Side-chain changes in a minibinder against thioredoxin

The target is thioredoxin: MVMEITDQSFAAEVLKSDKPVLVDFWAPWCGPCRMVAPIIDKLSTKYEGKFKFCKLNVDENKTTAAQYRVMSIPTLLFFKSGQVADMVVGAVPESALSQKIDQLLQK

The starting binder is a 90-residue minibinder: SIQEEADDRRLIRLLEKLADAVEKKASPESLRRVIDEMKEAVKKSAFSPVIRIFSEGLVDGSYEMLDAGDFEALGREALWAVDVIKLILQ

Predicted starting complex, target first:
Amino acid sequence: MVMEITDQSFAAEVLKSDKPVLVDFWAPWCGPCRMVAPIIDKLSTKYEGKFKFCKLNVDENKTTAAQYRVMSIPTLLFFKSGQVADMVVGAVPESALSQKIDQLLQK
Amino acid sequence: SIQEEADDRRLIRLLEKLADAVEKKASPESLRRVIDEMKEAVKKSAFSPVIRIFSEGLVDGSYEMLDAGDFEALGREALWAVDVIKLILQ
Repeated sequence: MVMEITDQSFAAEVLKSDKPVLVDFWAPWCGPCRMVAPIIDKLSTKYEGKFKFCKLNVDENKTTAAQYRVMSIPTLLFFKSGQVADMVVGAVPESALSQKIDQLLQK
Repeated sequence: SIQEEADDRRLIRLLEKLADAVEKKASPESLRRVIDEMKEAVKKSAFSPVIRIFSEGLVDGSYEMLDAGDFEALGREALWAVDVIKLILQ
């Protein structure tokens, strides 16, 4: 439901996606990231078929983090048509993420 | 911009100082003083709004890990952030 991606798979799974994509930038040592993960899992079920959900381990995949200047986690980047459309830095409530997802689906 | 790169290099130096202090098991009070220096450096920076958001997030996350007593995470975040910023500057 939430796809694990890497520096190598990022372009294919995120940039070339025909759906809007949320990418969860996380690491095992990040406590707040573990609080966000179940929220992302829940949203991935709620928006199945309309929105794609990915996660990227920044310890193992530093090139993508550098490309998007992600230097703090958790960070959630929202992509539409291959471009960053929105972002959230830090742990946030589910409603904040739902609101951004709904906005990106309005078109 | 040239000023944003200078601000990034200043932040690298402070992050390296933080990671070293964690490795040497400096007191939480000493670690907080380094994070306070990072906060001030970001405040004085010429960062664009997007870069500022990520830099402020790094500062906030560092305080959170310190307050939780998670010194290992604090040091690992600092070293990770140094690596990311150095890749940006290449």

All structures and outcomes here come from computational predictions of the interface, and none was measured.

The first design combined E64->H, in the binder's third helix, with D70->N, in the following loop. The original residues only grazed the target's P32 and W29, respectively. It ranked far worse than the start, which remained the reference, meaning the best design so far and the base for further mutations. No reliable bound arrangement emerged, and such light contacts do not explain the loss.

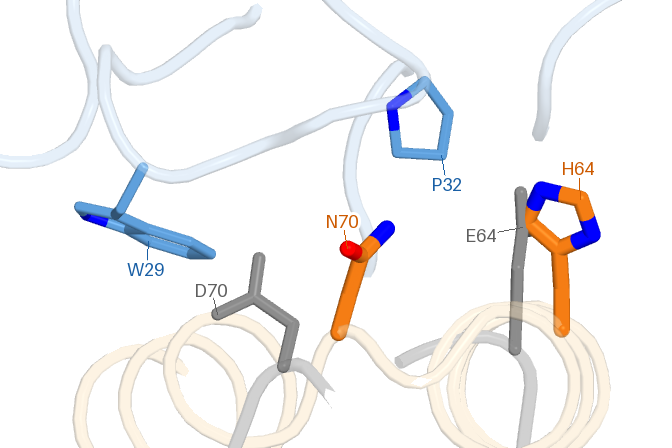
E64->H and D70->N near target W29 and P32, with old side chains in gray, new ones in orange and target residues in blue. Each close-up shows one of several predicted models, with close polar atoms joined by dashes; the text counts only contacts that most of the models share.

Next came V50->I and W80->T. V50 brushed target M87, while W80, on helix 4, lay against target W29, V58, K62 and V70 through I73 and hydrogen-bonded to the V58 backbone. Predicted affinity fell sharply, and the binder could not be placed with confidence. Threonine is probably too small to replace the broad tryptophan ring, though neither mutation was tested alone.

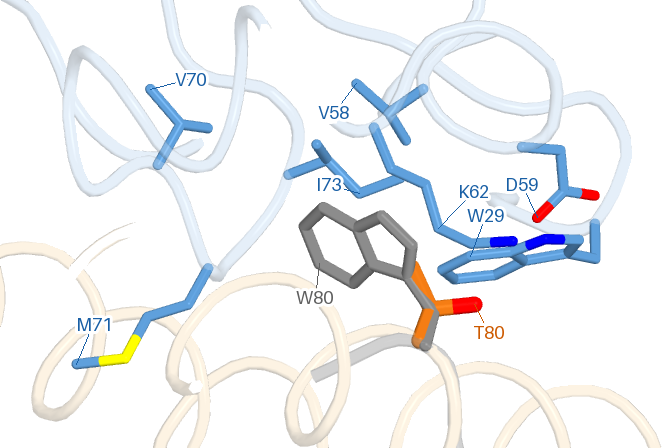
W80->T laid onto the reference pose, among target W29, V58, K62, M71 and I73.

I51->F and I88->L changed two residues resting on target R69, with I88 also touching target A66. This design ranked worse. L88 kept both partners, but F51 moved to target M71, and binder D8 lost its salt bridge to R69. Disturbed packing around that arginine may have contributed.

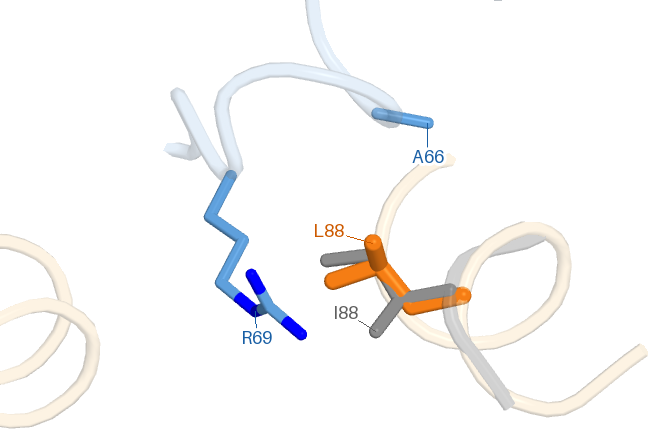
I88->L beside target A66 and R69.

F54->Y was paired with D70->S. F54, on helix 3, touched target R69, V70, M71, T75, M87 and V89, spanning a loop and neighboring strands, whereas D70 hardly reached target W29. The pair was predicted to diminish binding greatly. Without a dependable model of the complex, the two effects could not be separated.

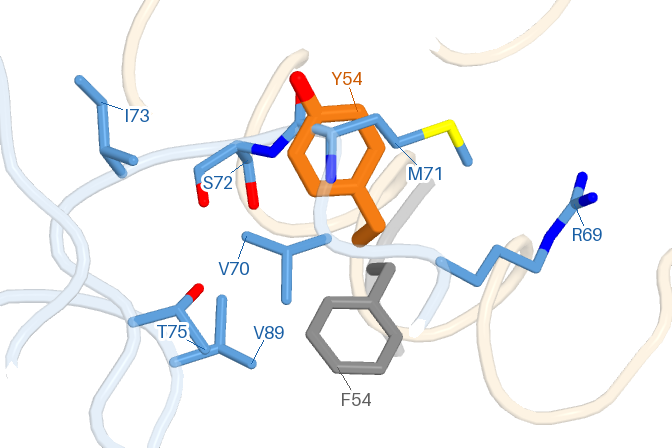
F54->Y laid onto the reference pose, near target R69 through I73, T75 and V89.

Another design made L58->V, at a light contact with target M71 and S72, and E77->F, where the glutamate leaned on target W29. It ranked far worse and gave no trustworthy pose. Aromatic rings can pack well against tryptophan, but any such benefit was absent or outweighed here.

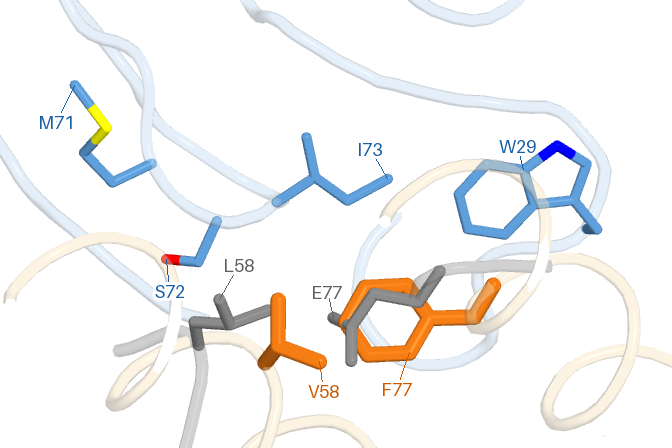
E77->F and L58->V with target W29, M71, S72 and I73.

F54->V and L87->H replaced the ring between the target's loop and strands and a leucine lying against target K62 and A66. Predicted affinity fell. V54 reached only target R69 and M87, and H87 only A66, so thinner packing at either site could have been responsible.

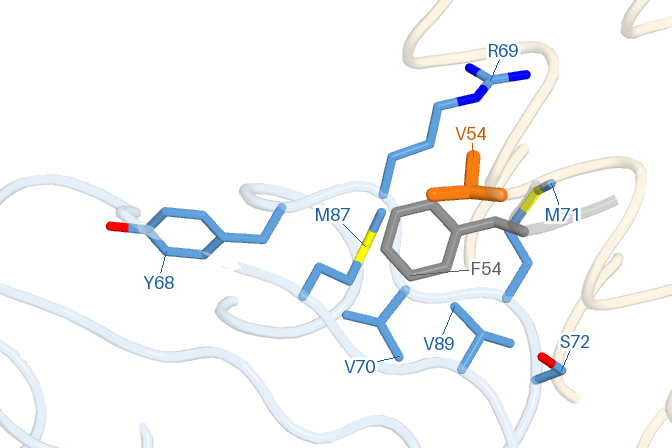
F54->V near target Y68 through S72, M87 and V89.

F54->Y was then made alone, adding a hydroxyl to the ring that touched target M71, T75 and their neighbors. The design ranked far worse. Tyrosine kept target R69, V70 and M87 but lost M71, T75 and V89, suggesting that the site could not accommodate a polar tip on such a long, rigid side chain.

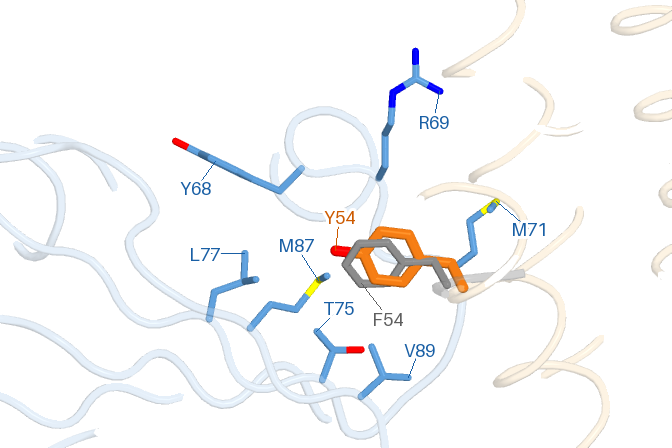
F54->Y among target R69, M71, T75, M87 and V89.

D70->L put a hydrophobic side chain in the binder loop that skimmed target W29. Modelled affinity dropped steeply. The leucine found no stable partner and the binder shifted, bringing its F47 onto target M71 while its D8, I51 and F54 all lost target R69. Every design replacing D70 fared badly, perhaps because aspartate helps shape the turn between the two binding helices.

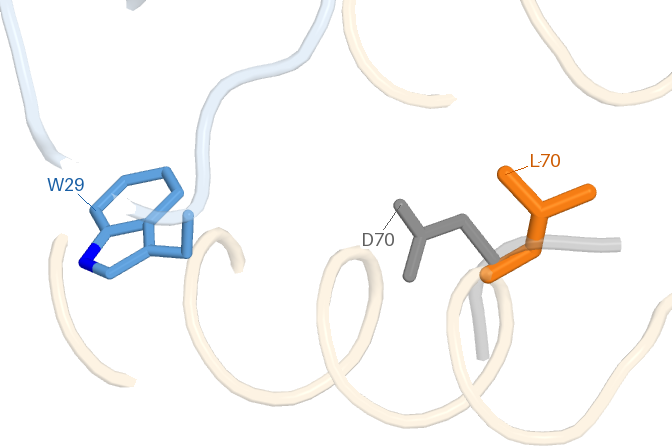
D70->L near target W29.

R76->M replaced a helix 4 arginine that lay against target W29 and formed a salt bridge with target D59. The mutation was predicted to boost binding, and this design became the reference. Methionine kept the W29 contact without the salt bridge. Its flexible, nonpolar chain may suit the tryptophan face, and exposed salt bridges often contribute little because water competes for both charges.

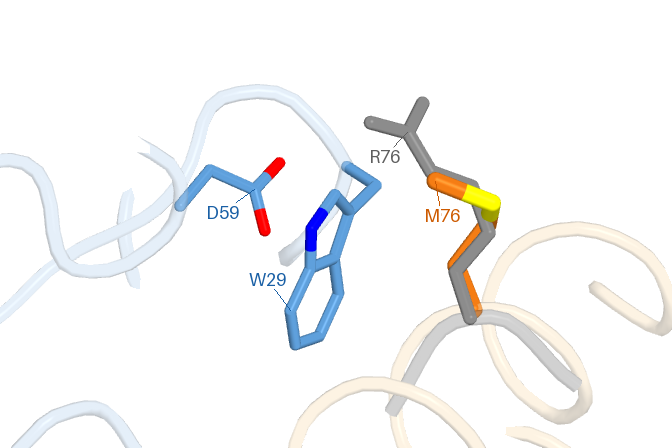
R76->M with target W29 and D59.

With M76 in place, E77->Y changed the adjacent contact with target W29. The design ranked worse. Tyrosine still touched only W29, while elsewhere binder I88 gained target M71 and binder D8 lost its salt bridge to target R69. In this setting the ring apparently added bulk without finding new partners.

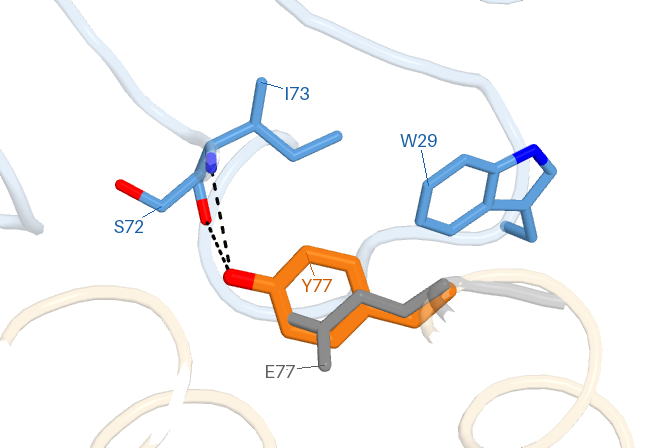
E77->Y beside target W29, S72 and I73.

F54->V was next tested by itself. In the reference, F54 contacted target R69, V70, T75, M87 and V89, and its backbone hydrogen-bonded to target S72. Predicted affinity declined. Valine touched only target M71 and was probably too short to fill the site.

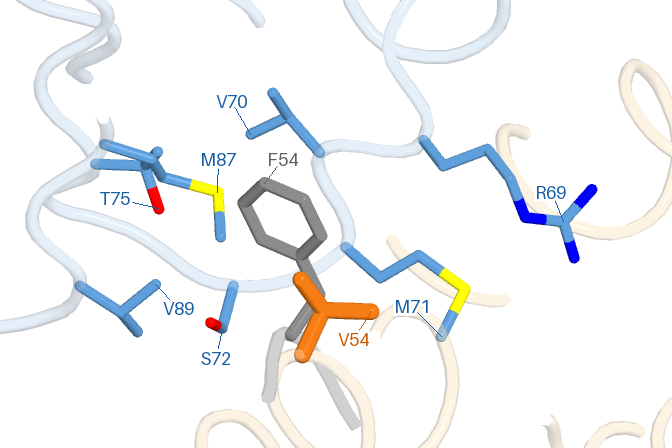
F54->V among target R69 through S72, T75, M87 and V89.

On helix 1, L11->W enlarged a residue that just reached target M71. This was predicted to diminish binding. The tryptophan made no lasting target contact, yet others rearranged: binder I51 moved from target R69 to M71, binder I53 lost target M87, and the salt bridge from binder D8 disappeared. The added bulk may have nudged the binding helices.

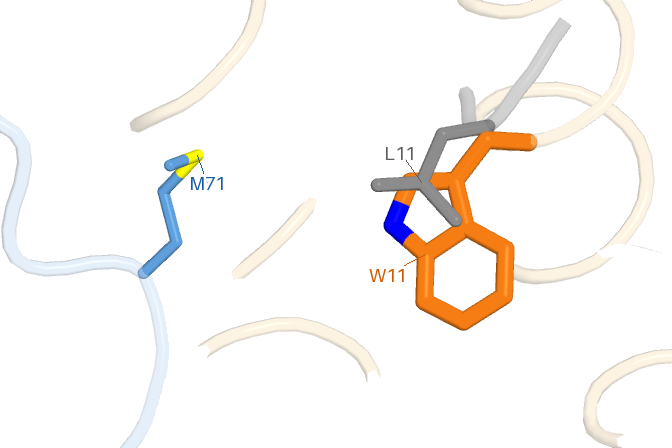
L11->W near target M71.

F54->Q exchanged the ring lying on target R69, V70, T75, M87 and V89 for a slender polar side chain. Predicted affinity rose greatly, and Q54 joined M76 in the reference. Glutamine nestled against target V70 and M71 and hydrogen-bonded to T75 and to the backbone of M71 and S72. Binder V84 also gained target K62. Despite its hydrophobic surroundings, this site seems to reward a flexible amide that can pair with the loop's backbone, as the side chains of phenylalanine and valine cannot and that of tyrosine did not.

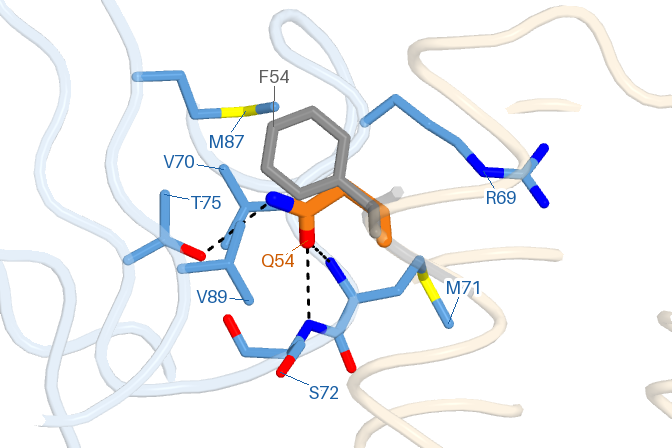
F54->Q with target V70, M71, S72, T75 and nearby residues.

A81->L extended a helix 4 residue that scarcely met target M71. The ranking was essentially unchanged, so alanine stayed. Leucine did settle against M71, but that methionine already had several binder partners, and another may have added little.

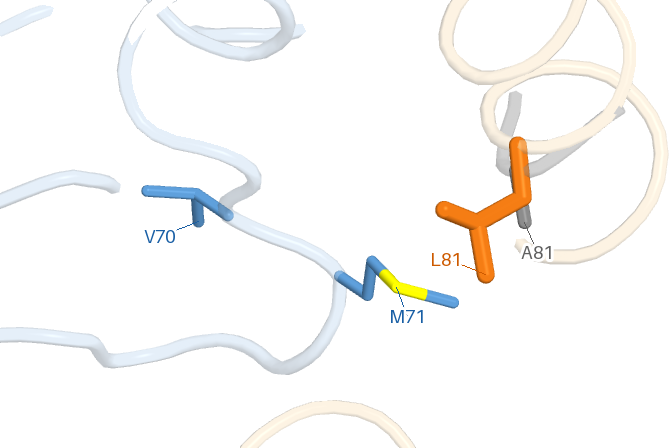
A81->L beside target V70 and M71.

Q54->W and A73->M altered the glutamine bonded to target M71, S72 and T75 and an alanine at the edge of target W29. The pair ranked far worse, with no convincing bound structure. Tryptophan probably crowded the site and could not reproduce the amide's hydrogen bonds, although binder M73 may share the blame.

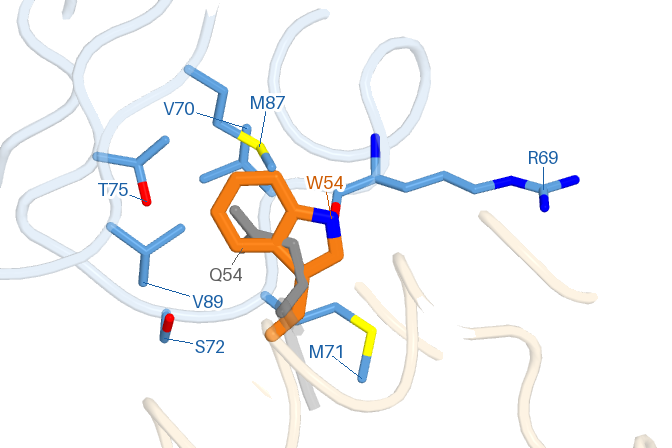
Q54->W among target R69 through S72, T75, M87 and V89.

I53->M changed a contact with target M87 and V89, and E77->I accompanied it, opposite target W29. Predicted affinity held about level, and neither was kept. Both new residues retained the old partners. Binder W80 gained target V70, while binder M65 and V84 lost target W29 and K62, respectively, so small gains and losses may have cancelled.

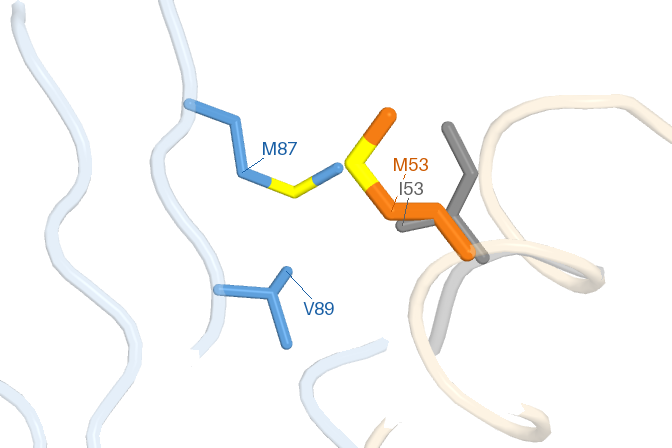
I53->M against target M87 and V89.

I51->K introduced a positive charge where isoleucine had rested on target R69. The design ranked about the same, leaving the reference as it was. Lysine lay against target M71 instead, its flexibility perhaps letting it avoid the like-charged arginine.

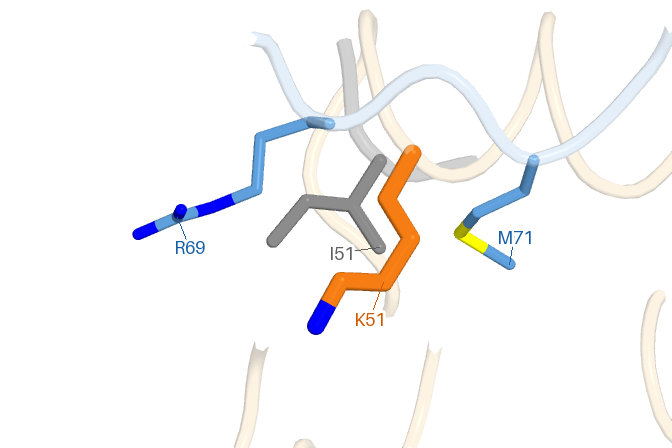
I51->K with target R69 and M71.

M76->K and E77->Y together changed two neighbors that both touched target W29. Predicted affinity rose, and both entered the reference. K76 stayed on W29, while Y77 contacted target W29, S72 and I73 and hydrogen-bonded to the I73 backbone. Those contacts plausibly helped, but the same tyrosine had ranked worse alongside binder F54 and M76. It may need Q54, K76 or both to sit well, so neither new mutation can take sole credit.

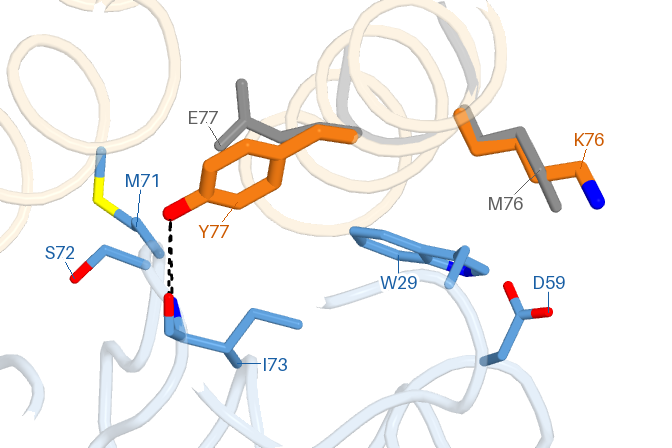
E77->Y and M76->K near target W29, D59, M71, S72 and I73.

A81->Y placed a large ring at the binder alanine that lightly touched target M71. It was predicted to diminish binding severely. Tyrosine pressed against M71 and binder D8 regained its salt bridge to target R69, but target S72 lost hydrogen bonds with binder Q54 and its contact with binder W80. Where leucine had been tolerated, the larger ring probably wedged the binder away from this loop.

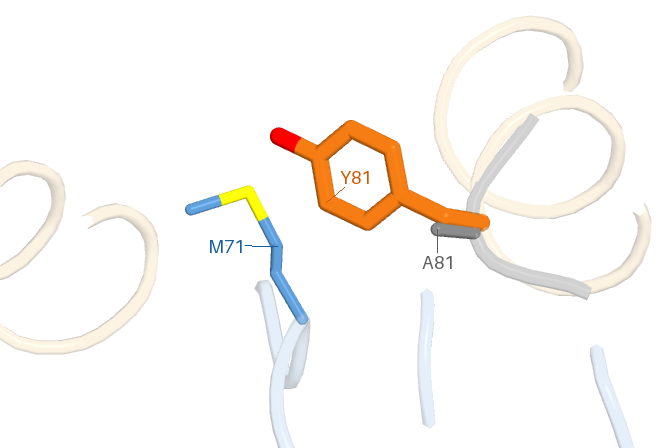
A81->Y beside target M71.

The best design overall carried F54->Q, R76->K and E77->Y. It ranked far better than the start, and its interface was predicted with confidence.

Its sequence is: SIQEEADDRRLIRLLEKLADAVEKKASPESLRRVIDEMKEAVKKSAFSPVIRIQSEGLVDGSYEMLDAGDFEALGKYALWAVDVIKLILQ

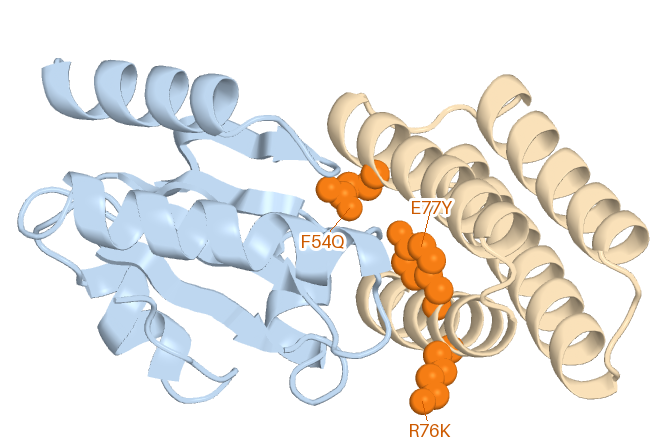
The final complex, with the target in pale blue, the binder in pale orange and side chains that differ from the start as orange spheres.

Against thioredoxin, the predictions favor a binder that hydrogen-bonds to the target's loop backbone and surrounds those bonds with nonpolar packing. That means glutamine at binder position 54 for target M71, S72 and T75, and tryptophan at 80 to span target W29 and M71 and bond to V58. Tyrosine at 77 reaches target I73, but was favored only alongside binder Q54 and K76. Position 76 appears to want a long, flexible chain against target W29, with no need for a salt bridge to D59.

Around this center, the favored design keeps hydrophobic residues at binder position 53 for target M87 and V89, and at 51, 84, 85, 87 and 88 for the target surface from K62 to M71, with binder D83 pairing with target K62. The predictions argue against aromatic residues or valine at binder position 54, against large rings at 11 and 81, and, less directly, against shrinking W80. They also favor keeping the binder's loop residue D70, however little of the target it touches.